# A nanobody against the Acetobacterium molybdate transporter ATP-binding protein

The starting design was a nanobody (VHH) that met its target, the molybdate transporter ATP-binding protein of Acetobacterium, with all three CDRs and a little framework. Every structure and binding change described here was computed, not measured.

Target: MNDELLYTPEEISQKLKITKNTVYEMVKRGDLEAHRLGKHLRISQSQFDNYLLKSKGSANQYQGTVFMEGDDQFVKIDDVNIHVHTDLTGAVKLSIRPEDIILSLEPFTSSARNIFKGQVVDLIDNADGVKVILDIGIPIMSLITRKSLENMKISKGCELYAVFKTMSITVYK

Starting nanobody: DVQLQESGGGLVQAGGSLRLSCAASGSTSSLFDMGWWRQAPGKEREFVARIILGDYIKLADSVKGRFTISIDSAENTLALQMNRLKPEDTAVYYCFASNGLKYWGQGTQVTVSS

A model of the two together, with the target as the first chain:
Amino acid sequence: MNDELLYTPEEISQKLKITKNTVYEMVKRGDLEAHRLGKHLRISQSQFDNYLLKSKGSANQYQGTVFMEGDDQFVKIDDVNIHVHTDLTGAVKLSIRPEDIILSLEPFTSSARNIFKGQVVDLIDNADGVKVILDIGIPIMSLITRKSLENMKISKGCELYAVFKTMSITVYK
Amino acid sequence: DVQLQESGGGLVQAGGSLRLSCAASGSTSSLFDMGWWRQAPGKEREFVARIILGDYIKLADSVKGRFTISIDSAENTLALQMNRLKPEDTAVYYCFASNGLKYWGQGTQVTVSS
Repeated sequence: MNDELLYTPEEISQKLKITKNTVYEMVKRGDLEAHRLGKHLRISQSQFDNYLLKSKGSANQYQGTVFMEGDDQFVKIDDVNIHVHTDLTGAVKLSIRPEDIILSLEPFTSSARNIFKGQVVDLIDNADGVKVILDIGIPIMSLITRKSLENMKISKGCELYAVFKTMSITVYK
Repeated sequence: DVQLQESGGGLVQAGGSLRLSCAASGSTSSLFDMGWWRQAPGKEREFVARIILGDYIKLADSVKGRFTISIDSAENTLALQMNRLKPEDTAVYYCFASNGLKYWGQGTQVTVSS
């Protein structure tokens, strides 16, 4: 889905609460993509959203409902049930840092309660490492090193397991 | 806020085709996960198809080979082409879109007569 809104560097600076000069530097160093219209920069909504997705580390945000099954707590998000540990009930939000998602080629036994098979949707390579986006029934992002990407031979369409602990999940209202 | 508007539903004979559309408006720029779910009478809502980041496509097994999902980037619309329709495809079809928060359309009825 494309958005045809174009922002000026000033408008972006106001949205991010940074200086206009910082926005120009972000574009110069490649952290933020932009269009050049003569001497002027314009940032599309898609370019700005991609920046936010890459830079904020909050790409794994979800809404769901807490429920119990026996002694175990879950949050249901679409068709996916995530093991959680929380005092909260009812409708909640989840946040999981991409660096807290382990990728595995095979299932394995560990203390992690959450293990989901998924397909690689996309790979976003930048200065901080490689963000691997998986479809496990919901989209989930893991941050790994380039060395790990190469050693594991990860590419679009690969099947992998996303593995993460209940303690890595922030549950909030 | 995001508003989703479905169109293209209706009555069709088995073996026929329909094309559903979903137009998104409002704060649409951060949407990255879009698709369709459906709900037959007396059943739970079930997944039909999705596109993630514009090019990753997942289809439910029951519709593979018959349905095609696409985005018309010029029109800012999501489409579901439904071919070789069966009576089992009768349902209300809901468009969804997500930026982390999930938005739903009102639904459009698809009825496939035998």

Numbering is sequential along each chain, with no antibody scheme applied. In CDR2, R50, I52, L53 and Y56 covered the target surface around V121 and D135, and D55 formed a salt bridge with target K156. F32 and D33 in CDR1 rested on target P139. Framework W37 and CDR3's K102 met target D78, while binder L101 lay against target Q63.

Each mutant was built on, and compared with, the reference, meaning the best design up to then.

## The CDR1 and CDR3 edge, and R50

The first mutant was S30->G/G100->F. S30 had no steady contact, and G100 only grazed target Q61 and Y62. The predicted effect on binding was favorable, and this became the reference. The pose shifted: G30 brushed target L52, F100 brushed target L52, A59 and Q61, and binder F32 and L53 both reached the target's own L53. Added hydrophobic contact may have helped, though the two changes cannot be separated here.

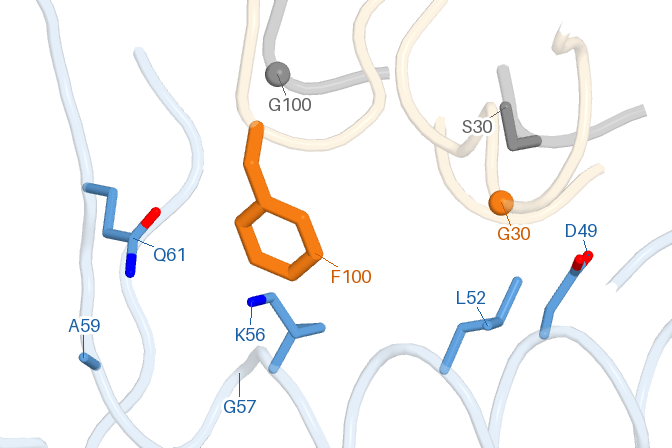
S30->G/G100->F near target L52, A59 and Q61, with old side chains in gray, new ones in orange and target residues in blue. Here and below, any dashes link polar atoms that lie close in one sampled model; only those that persist from model to model count as bonds in the text.

R50->F/F100->Y replaced that phenylalanine along with an arginine that formed a salt bridge with target D135 and a hydrogen bond to the G137 backbone. Predicted binding was severely impaired. No reliable pose emerged. Phenylalanine can make neither of arginine's polar bonds, which is a likely cause, but the tyrosine may also have contributed.

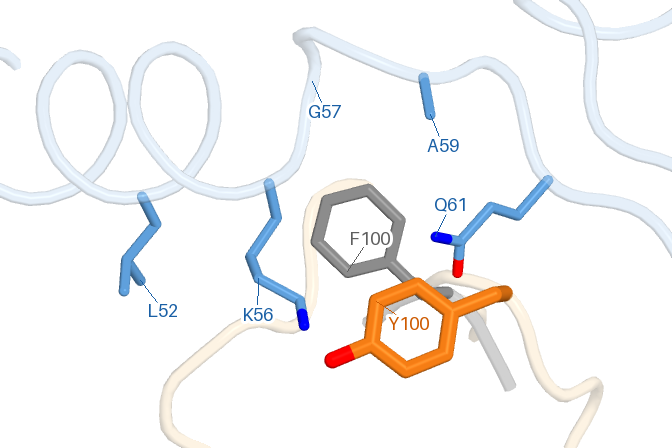
F100->Y overlaid on the reference pose, near target L52, A59 and Q61.

In S29->K/F100->I, the serine had rested against target F48, and F100 had its light contacts around target A59. This variant was one to drop, with far weaker predicted binding. It could not be placed with confidence, so a long charged residue beside F48 and the loss of the ring both remained suspects.

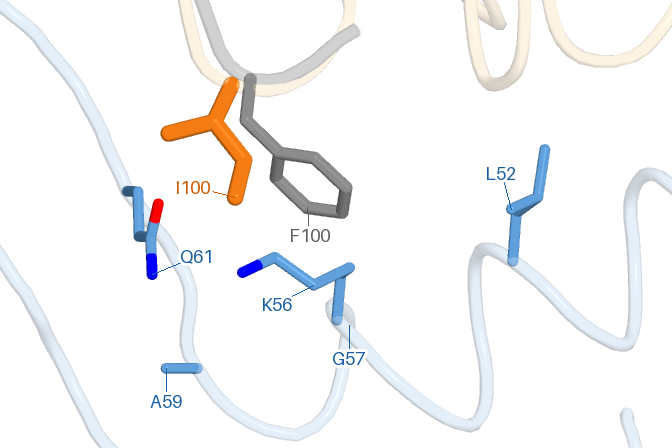
F100->I overlaid on the reference pose, near target L52, A59 and Q61.

## The D135 patch and the neighboring helix

I52->E/Y56->F changed two residues lying on target V121. Y56 also packed against target Q119 and D135 and hydrogen-bonded to both. Following these changes, modelled binding was sharply reduced. There was no trustworthy pose. Glutamate probably suited neither the nonpolar V121 nor the acidic D135, and phenylalanine lacks tyrosine's hydrogen-bonding hydroxyl.

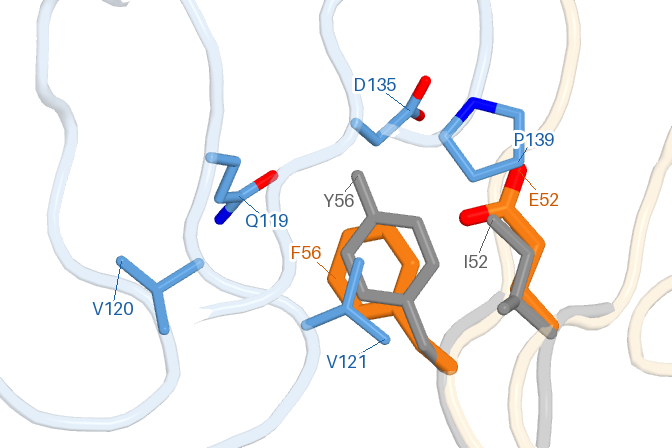
I52->E/Y56->F overlaid on the reference pose, near target Q119, V121 and D135.

The binder was next changed by G30->W, where glycine had just brushed helical target L52. What followed for predicted binding was a large impairment. The tryptophan did find target F48, but a new contact need not mean a better fit. Its bulk may have been too much for this spot.

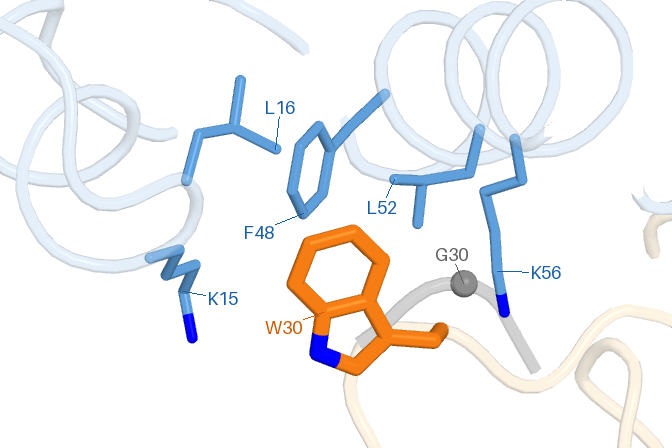
G30->W beside target L16, F48 and L52.

R50->Q changed only the arginine that held target D135 and the G137 backbone. Honestly, this mutant looked like a big step backward in the predictions. No dependable pose was found. Glutamine can donate hydrogen bonds but is shorter and neutral, so the site probably needed arginine's reach, its charge, or both.

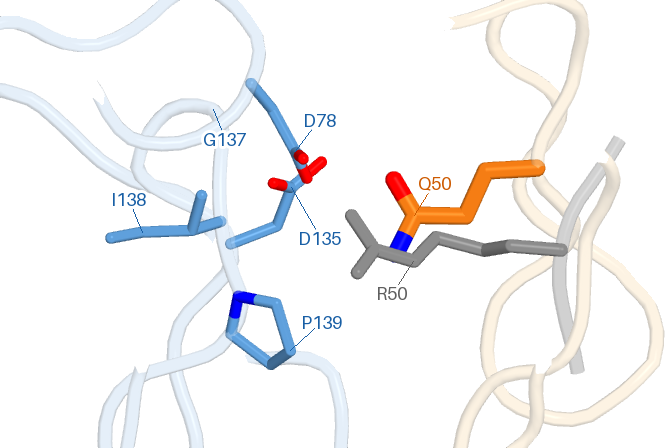
R50->Q near target D135, G137 and P139.

F100->L replaced the ring that lightly touched target L52, A59 and Q61. The computed effect on binding was detrimental. The pose moved, and leucine only grazed target L53. Binder I52 gained contact with target D135, while binder L53 lost target L53. Hydrophobicity alone seemed insufficient, and the broad, flat ring probably mattered.

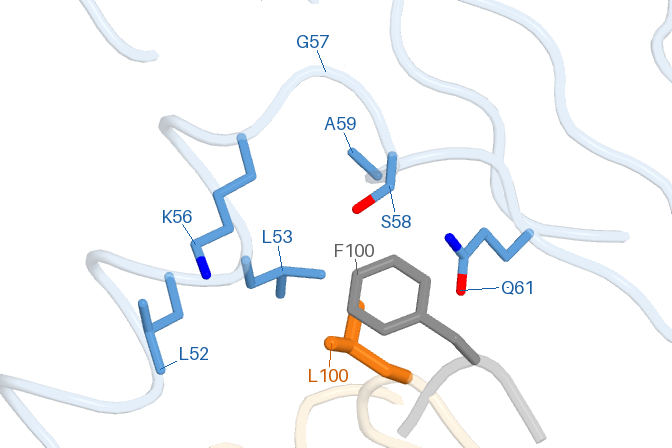
F100->L near target L52, L53, A59 and Q61.

Y56->L replaced the tyrosine that spanned target Q119, V121 and D135. Binding under this change was predicted to be badly impaired. The binder had no convincing placement. Leucine offers neither a ring nor a hydroxyl, so it likely gave up both packing and hydrogen bonds.

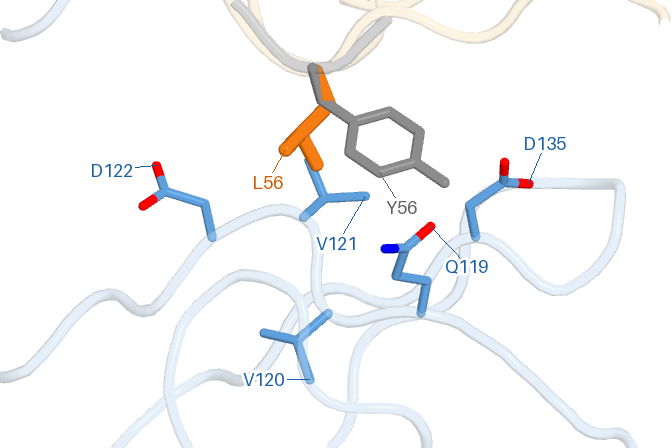
Y56->L overlaid on the reference pose, near target Q119, V121 and D135.

## The CDR3 base, CDR2 and CDR1

S98->G changed a CDR3 residue with no steady target contact. This variant was a keeper, predicted to bind better, and it became the reference. Glycine made no steady contact either, although binder I52 now packed against target D135. The contacts do not really explain the gain, but extra backbone freedom may have let the loop settle.

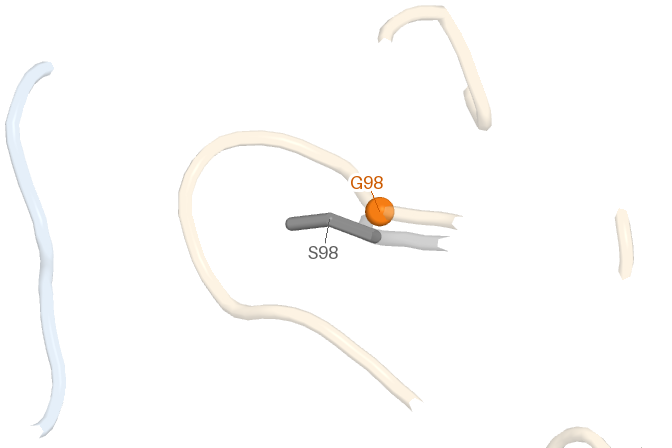
S98->G, with no target residue close enough to be drawn.

I52->K/Y56->G altered the pair covering target V121 and D135, including the tyrosine bonded to Q119. Following these changes, predicted binding was greatly reduced. The pose was too uncertain to read. Lysine might in principle pair with D135, but any such benefit apparently could not offset losing both original side chains.

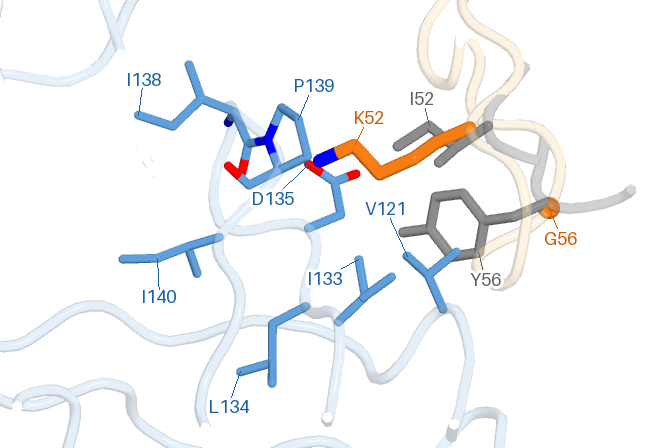
I52->K/Y56->G overlaid on the reference pose, near target V121, D135 and P139.

The binder was then changed by R50->L/L53->H. R50 had held target D135 and G137, and binder L53 had leaned on target D122. The expected result for binding was a severe impairment. No reliable complex emerged. Given R50->Q, losing the arginine could have been enough, which left histidine's own effect unknown.

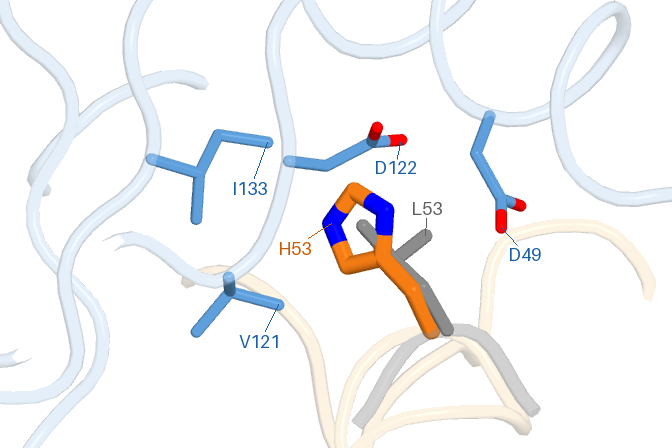
L53->H overlaid on the reference pose, near target V121, D122 and I133.

In G30->P/D33->N, the glycine had been skimming target D49 and L52, and the aspartate had rested on target P139. Honestly, this mutant looked like an improvement in predicted binding, and it became the reference. P30 packed against target L16 and L52, and N33 stayed on P139. Binder R50 added packing on target D135 and G137, and binder N99 reached target K56. Compact, rigid proline may have fitted the leucines as tryptophan could not, while asparagine removed a charge beside nonpolar P139. Neither change was tested alone.

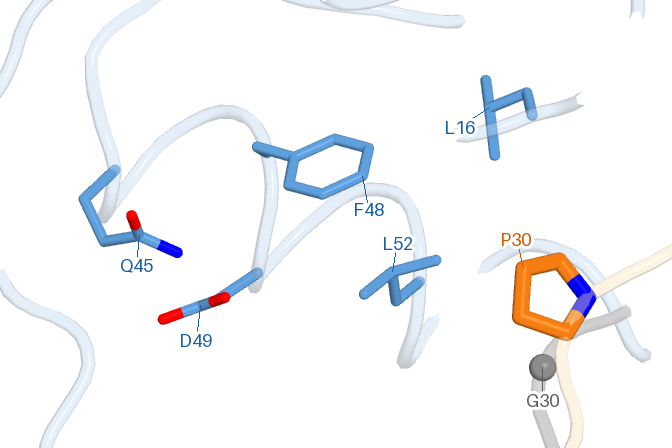
G30->P beside target L16, D49 and L52.

## The strands around P139, V121 and Q61

N33->S/R50->K shortened the residue on target P139 and swapped the arginine at target D135 and G137 for another cation. The predicted effect on binding was strongly detrimental. K50 kept the salt bridge and hydrogen bond but lost the packing, and S33 had no steady contact. Binder F32 gained target I133, while binder L101 lost its packing and backbone hydrogen bond with target Q61. Keeping the charge was not enough, though either change could have loosened the fit.

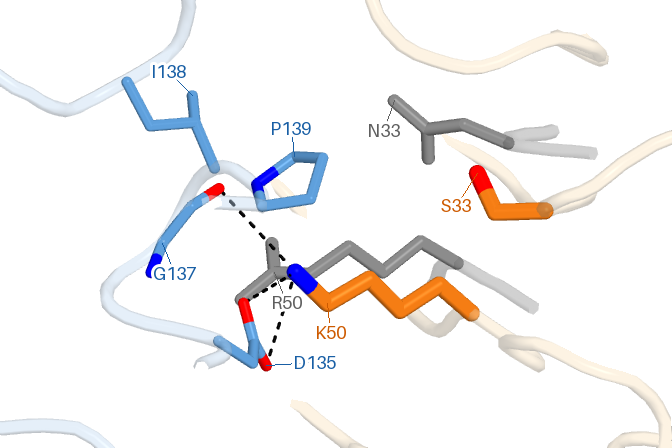
N33->S/R50->K near target D135, G137 and P139.

Y56->G, this time alone, removed the side chain bonded to target Q119 and D135 and lying on V121. Modelled binding under this change was heavily impaired. Glycine only grazed V121. Binder F100 gained target I140, but P30 lost target L16, W37 lost target D79, and R50 lost its packing on D135. Such scattered losses suggested that the tyrosine helped seat the whole nanobody.

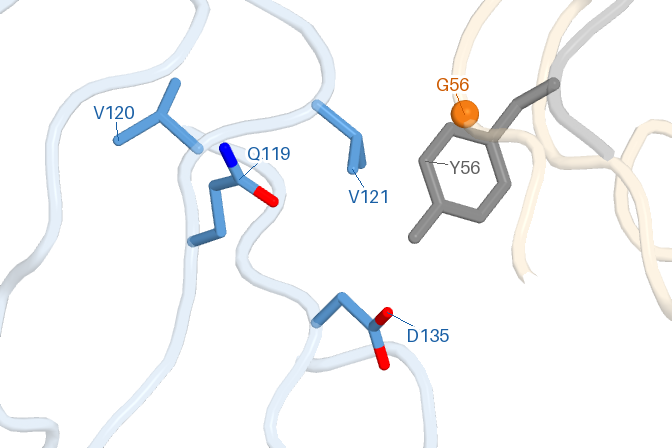
Y56->G near target Q119, V121 and D135.

L53->Y/F100->L changed the binder leucine on target D122 and the phenylalanine, which by now packed against target A59 through Y62, P139 and M141. This variant was one to drop, predicted to bind far worse. The pose shifted, with Y53 on target D122 and I133, and L100 on target Q61, Y62 and K93, making a backbone hydrogen bond to Q61. Binder P30 lost both target leucines, and R50 lost its packing on D135. F100->L had already hurt alone, so tyrosine's share was unclear.

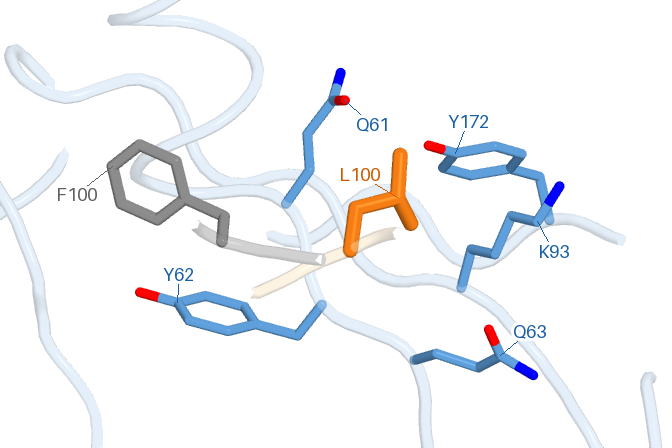
F100->L near target Q61, Y62 and K93, with the old binder overlaid on the new pose.

## What this target wants

The best design carried S30->P/D33->N/S98->G/G100->F. It had a confidently modelled interface and far better predicted binding than the start.

Final nanobody: DVQLQESGGGLVQAGGSLRLSCAASGSTSPLFNMGWWRQAPGKEREFVARIILGDYIKLADSVKGRFTISIDSAENTLALQMNRLKPEDTAVYYCFAGNFLKYWGQGTQVTVSS

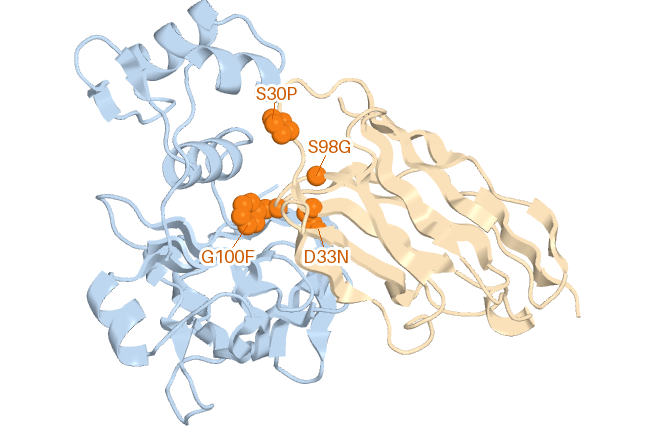
The whole final complex, target in pale blue and binder in pale orange, with side chains that differ from the start as orange spheres.

The predictions favored a CDR2 anchor of arginine at 50, against target D135 and the G137 backbone, and tyrosine at 56, across target Q119, V121 and D135. They also favored phenylalanine at 100, between the target's A59–Y62 stretch and P139/M141, and glycine at 98. Proline at 30, on target L16 and L52, and asparagine at 33, on P139, were favored as a pair.

Binder I52 and L53 were only replaced alongside other changes, so keeping them hydrophobic was the cautious choice. The salt bridges from binder D55 to target K156 and from K102 to target D78 were present in the first and final designs but went untested.

The predictions argued against a neutral residue at 50, a small or aliphatic one at 56, leucine at 100 and tryptophan at 30.